# Minibinder variants against a bacterial deaminase-domain protein

A phenylalanine on a strand of the target, a bacterial CMP/dCMP-type deaminase domain-containing protein, offered an aromatic surface in a largely polar site. A 63-residue minibinder covered that site with two helices and the loop between them. All structures and binding outcomes here were computed predictions, and nothing was measured experimentally.

Target sequence: MSLAEDERFMRRAIALSRQAGLIDCTGGPFGCVITRNGEIIAEGFNQVLTERDPTWHAEIAAIRQACQHLQTVDLSGCTLYTSAEPCPMCAAAVYWAKLERLVFATRCSDTAAYAEFDDSTIYAEIQKPARDRTIPHQELLRSEAQIVWQDYQQQRDRTPN

Starting binder: MRLTRVEQLERRLRLLRSMLANAEESAEPYAPAWIRFLRRKIRRVERELAAARAAGDNTRVSR

Each round mutated the reference, meaning the best design up to that point, and was compared with it.

## Helix faces and the connecting loop

Round 1 changed alanine 33 to glycine, and predicted binding was much weaker. The alanine, in helix 2, had only grazed target His69, yet the variant could not be placed reliably on the target. Glycine's flexibility may have destabilized the helix.

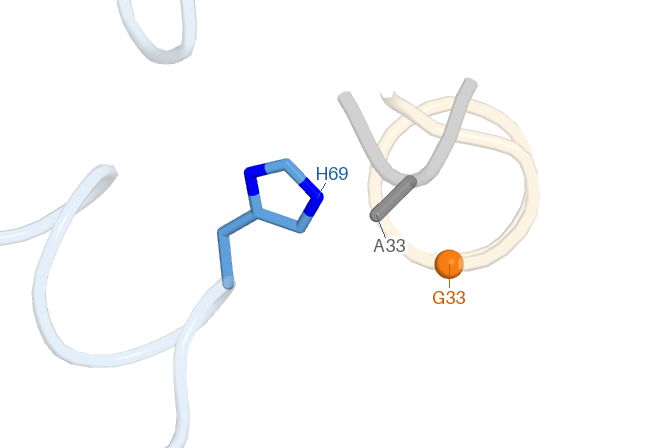
Alanine 33 to glycine beside target His69, with the old side chain gray, the new one orange and target residues blue. The close-ups each come from a single predicted structure, whose polar contacts are dashed; the text follows the consensus of the predictions, so the two can differ.

Round 2 combined arginine 14 to glutamine, leucine 15 to arginine and phenylalanine 37 to glutamine, and predicted binding fell sharply. In the reference, Arg14 formed a salt bridge with target Asp24, Leu15 lay against target Gln19, Asp24 and Phe45, and Phe37 rested on target Gln65, Gln68 and His69. No dependable complex emerged, perhaps because a charge pair and hydrophobic packing were removed together.

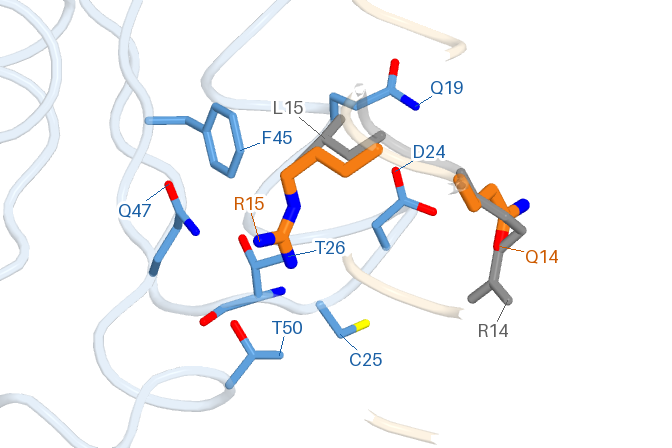
Leucine 15 to arginine and arginine 14 to glutamine, overlaid on the reference pose near target Gln19, Asp24 and Phe45.

In round 3, serine 18 to histidine made predicted binding far weaker. The serine, in helix 1, had lightly touched target Gln19. A ring may have been too bulky there, although the variant's position was too uncertain to show this.

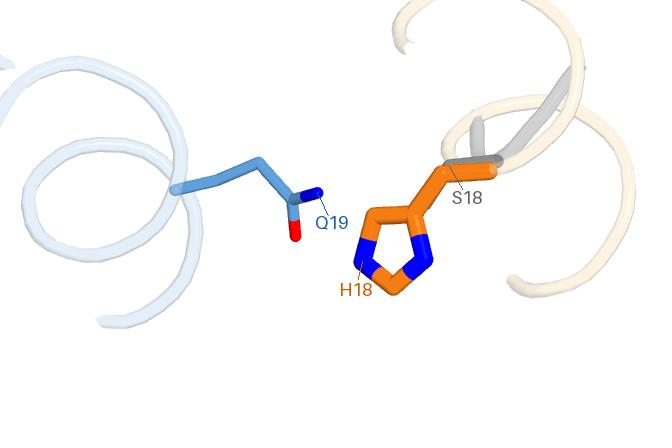
Serine 18 to histidine beside target Gln19.

Round 4, glutamine 8 to lysine, greatly weakened predicted binding. The glutamine, in helix 1, had brushed target Thr50 and Arg52, and the variant had no well-defined placement. Those slight contacts did not explain so large a loss.

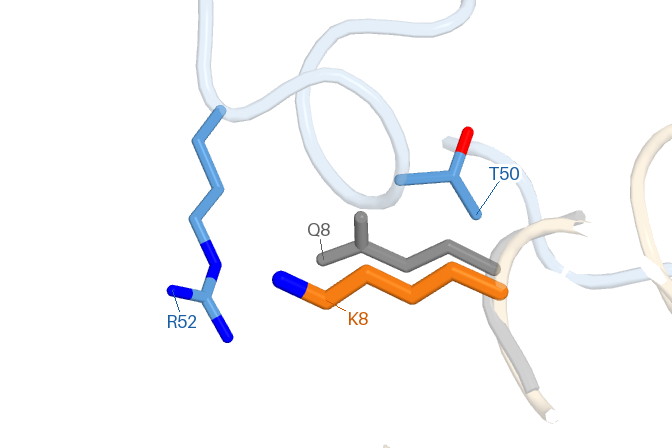
Glutamine 8 to lysine, overlaid on the reference pose near target Thr50 and Arg52.

Round 5 changed arginine 11 to valine, arginine 12 to isoleucine and tyrosine 30 to histidine, leaving predicted binding much weaker. Binder Arg11 had hydrogen-bonded to the backbone of target Asp24 and Cys25, and binder Arg12 had paired with target Glu51. In the loop, Tyr30 had hydrogen-bonded to target Arg12 and Glu43. The shorter replacements probably could not keep these links, and no reliable pose was found.

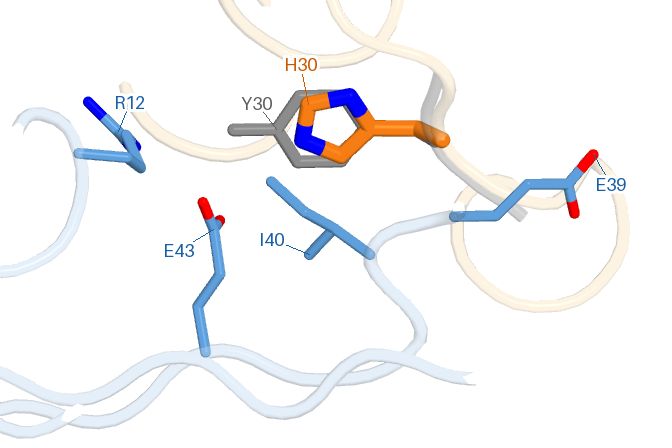
Tyrosine 30 to histidine among target Arg12, Glu39, Ile40 and Glu43.

With methionine 19 to valine, tyrosine 30 to asparagine and phenylalanine 37 to lysine, round 6 gave far weaker predicted binding. The original side chains had covered target Phe45, Ile40 and His69, respectively, among other residues. Losing packing from both helices and the loop may explain why the variant lacked a convincing fit. The starting design remained the reference.

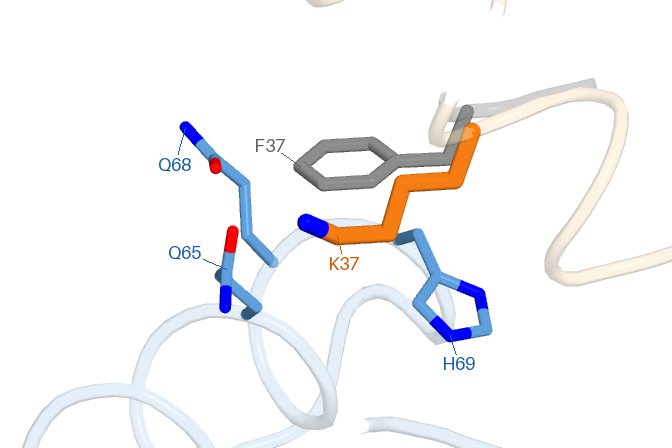
Phenylalanine 37 to lysine, overlaid on the reference pose near target Gln65, Gln68 and His69.

## Around target Glu51

Round 7 changed arginine 12 to lysine, and predicted binding became much stronger. Both side chains formed a salt bridge from helix 1 to target Glu51, while binder Met1 gained packing against target Leu49. The shorter lysine may have suited the spacing better, but the contacts did not fully account for the gain. This variant became the reference.

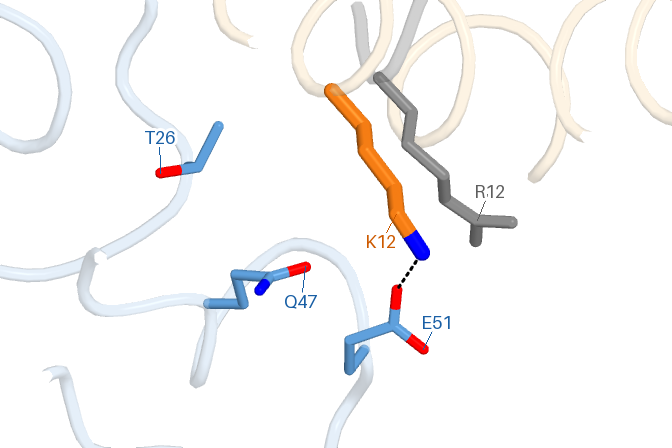
Arginine 12 to lysine near target Thr26, Gln47 and Glu51.

## The target's strands and flanking helices

In round 8, tryptophan 34 to tyrosine weakened predicted binding severely. From helix 2, the tryptophan had spanned target strand residues Ile41, Ala42 and Glu43 and target helix residues Gln65 and His69. The variant's placement was uncertain, suggesting that a single ring could not fill that space.

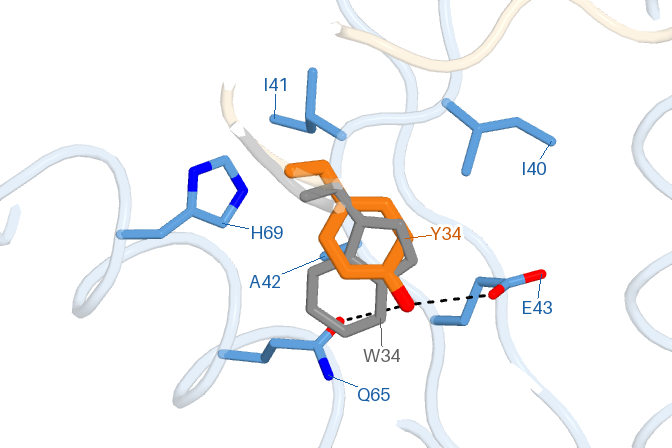
Tryptophan 34 to tyrosine among target Ile41, Ala42, Glu43, Gln65 and His69.

Round 9 brought arginine 14 to glutamate, leucine 15 to isoleucine and alanine 31 to leucine, and predicted binding was far weaker. No trustworthy complex resulted. Glutamate could have repelled target Asp24, the arginine's former partner, and isoleucine branched closer to the backbone where leucine had met target Ala20 and Phe45. A larger residue 31 might also have disturbed the loop's backbone hydrogen bond with target Ile40.

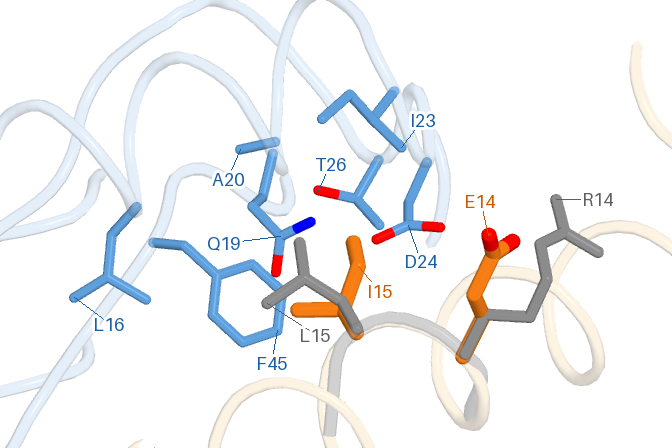
Leucine 15 to isoleucine and arginine 14 to glutamate, overlaid on the reference pose near target Ala20, Asp24 and Phe45.

Round 10 joined glutamine 8 to arginine, leucine 15 to methionine and lysine 41 to arginine, and predicted binding strengthened. Binder Arg8 kept the glutamine's contact with target Thr50, added a hydrogen bond to its backbone, and lay against target Arg52 despite their like charges. Met15 retained the leucine's partners and also reached target Leu16. Arg41 hydrogen-bonded to target Gln65 and Gln68, where lysine had only skimmed Gln65, although binder Ser18 lost a hydrogen bond to target Gln19. No mutation could be credited alone, and all three passed into the new reference.

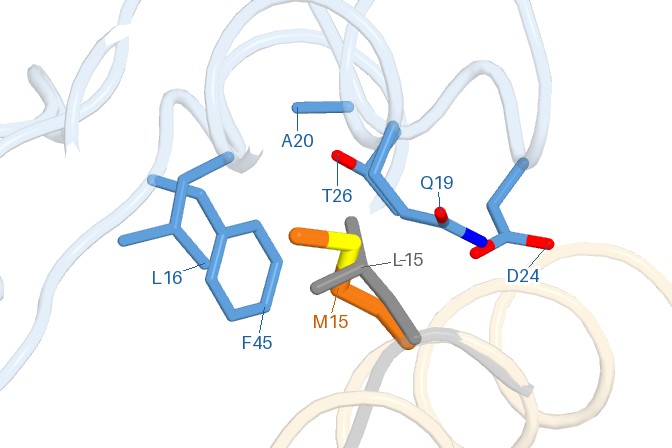
Leucine 15 to methionine among target Leu16, Gln19, Ala20, Asp24 and Phe45.

Round 11 changed methionine 15 to leucine, glutamate 28 to glycine and phenylalanine 37 to tryptophan, and predicted binding dropped steeply. Leu15 fell short of target Leu16, and Gly28 gave up the loop's salt bridge with target Arg8. Trp37 kept the phenylalanine's partners, but hydrogen bonds from binder Asn22 to target Arg12 and from binder Arg41 to target Gln65 disappeared. Any of these losses could have contributed.

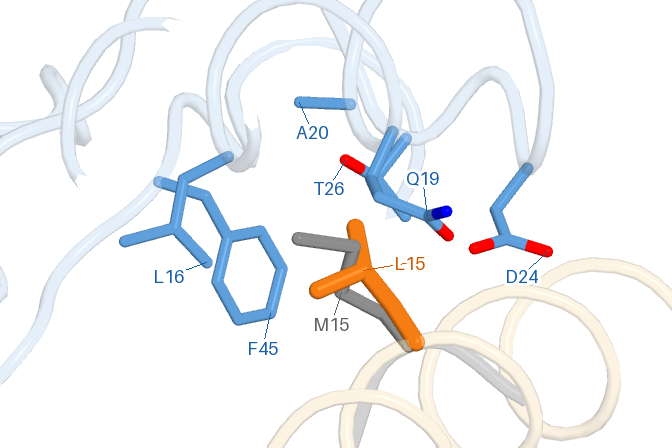
Methionine 15 to leucine among target Leu16, Gln19, Ala20, Asp24 and Phe45.

Tryptophan 34 to arginine, in round 12, made predicted binding much weaker. Like the tyrosine variant, this one could not be positioned with confidence. Together they suggested that the space between target Ile41 and His69 called for the broad, largely nonpolar indole ring.

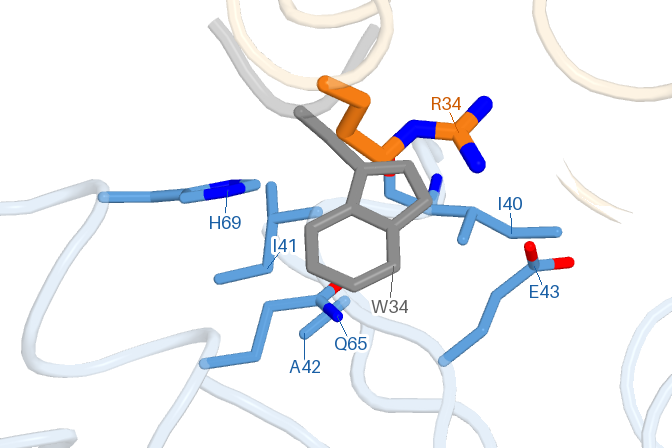
Tryptophan 34 to arginine among target Ile41, Ala42, Glu43, Gln65 and His69.

## The binder's amino terminus

Round 13, methionine 1 to isoleucine, left predicted binding about the same. In this comparison either residue made only glancing contact with target Leu49, consistent with a peripheral role. Binder Arg41 lost its hydrogen bond to target Gln65 without evident cost, and the reference was kept.

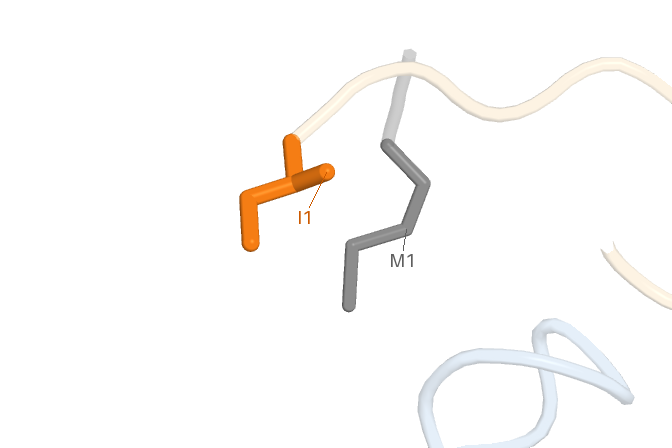
Methionine 1 to isoleucine, with the old binder overlaid on the new pose and no target residue near enough to draw.

## Side chains along the binder's helices

Round 14 combined methionine 15 to tryptophan, phenylalanine 37 to threonine and arginine 40 to serine, and predicted binding was far weaker. The variant had no clear bound arrangement. Tryptophan may have crowded the methionine's place beside target Ala20 and Phe45, while threonine offered less surface to target Gln65 and His69. Binder Arg40 had made no consistent contact with the target.

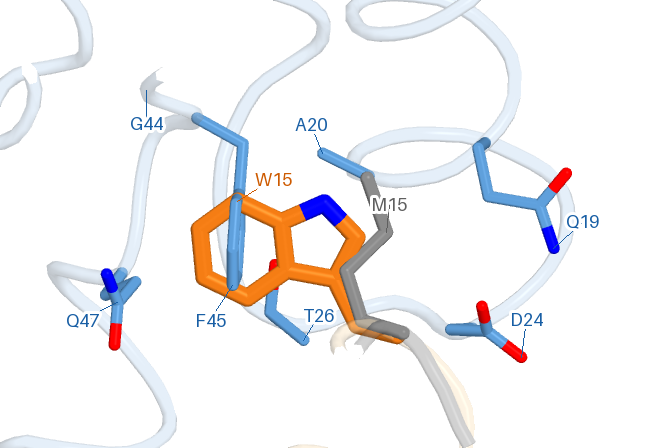
Methionine 15 to tryptophan, overlaid on the reference pose near target Gln19, Ala20, Asp24 and Phe45.

In round 15, arginine 8 to glutamine, methionine 15 to leucine and asparagine 22 to histidine weakened predicted binding. Gln8 still touched target Thr50 and His22 still touched target Arg12, but neither kept its predecessor's hydrogen bond. Leu15 lost contact with target Leu16. New packing between the binder's own Leu16 and target Phe45 apparently did not compensate.

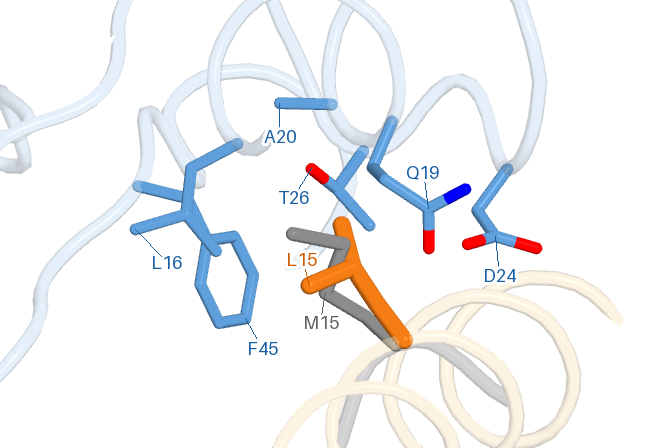
Methionine 15 to leucine near target Leu16, Ala20 and Phe45.

Round 16 changed arginine 8 to methionine, asparagine 22 to tyrosine and arginine 41 to valine, with predicted binding essentially unchanged. Met8 lay along target Thr50, Glu51 and Arg52, Tyr22 leaned on target Arg12, and Val41 had no lasting partner. The hydrogen bonds of the replaced side chains were gone. Relief of repulsion near target Arg52 may have offset that, as may new contacts from binder Leu16 to target Phe45 and from binder Ser18 to target Gln19. The reference stayed in place.

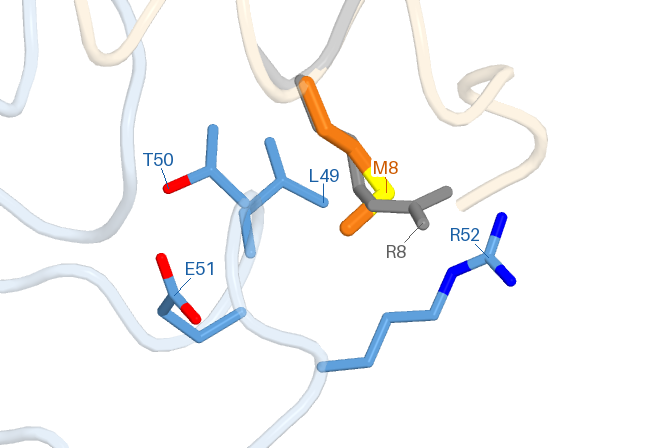
Arginine 8 to methionine beside target Leu49, Thr50, Glu51 and Arg52.

## The whole interface

The best design came from round 10, with much stronger predicted binding than the start. It carried glutamine 8 to arginine, arginine 12 to lysine, leucine 15 to methionine and lysine 41 to arginine.

Final binder: MRLTRVERLERKLRMLRSMLANAEESAEPYAPAWIRFLRRRIRRVERELAAARAAGDNTRVSR

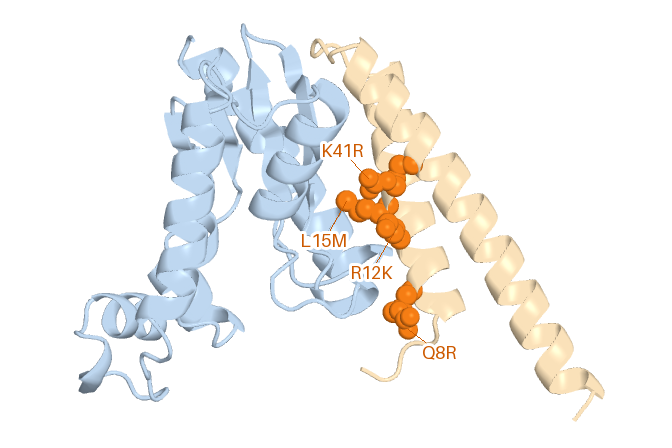
The final complex, with the target pale blue, the binder pale orange and side chains that differ from the start as orange spheres.

The predictions most clearly favored lysine at binder position 12, paired with target Glu51, and tryptophan at 34, between the target's strand and helix. Single mutations argued against tyrosine or arginine at 34, glycine at 33, histidine at 18 and lysine at 8.

Combined mutations gave less direct support for flexible hydrophobic methionines at 15 and 19 over target Phe45, and for phenylalanine at 37 against target His69. The favored designs also kept arginines at 11 and 14 near target Asp24, glutamate at 28 opposite target Arg8, and tyrosine at 30 beside target Arg12 and Glu43, with Pro29 and Ala31 bonded through their backbones to target Ile40. Positions 8, 22 and 41 tolerated a joint exchange for more hydrophobic residues, whereas the predictions disfavored combinations that removed salt bridges or put a charged or very bulky side chain at 15.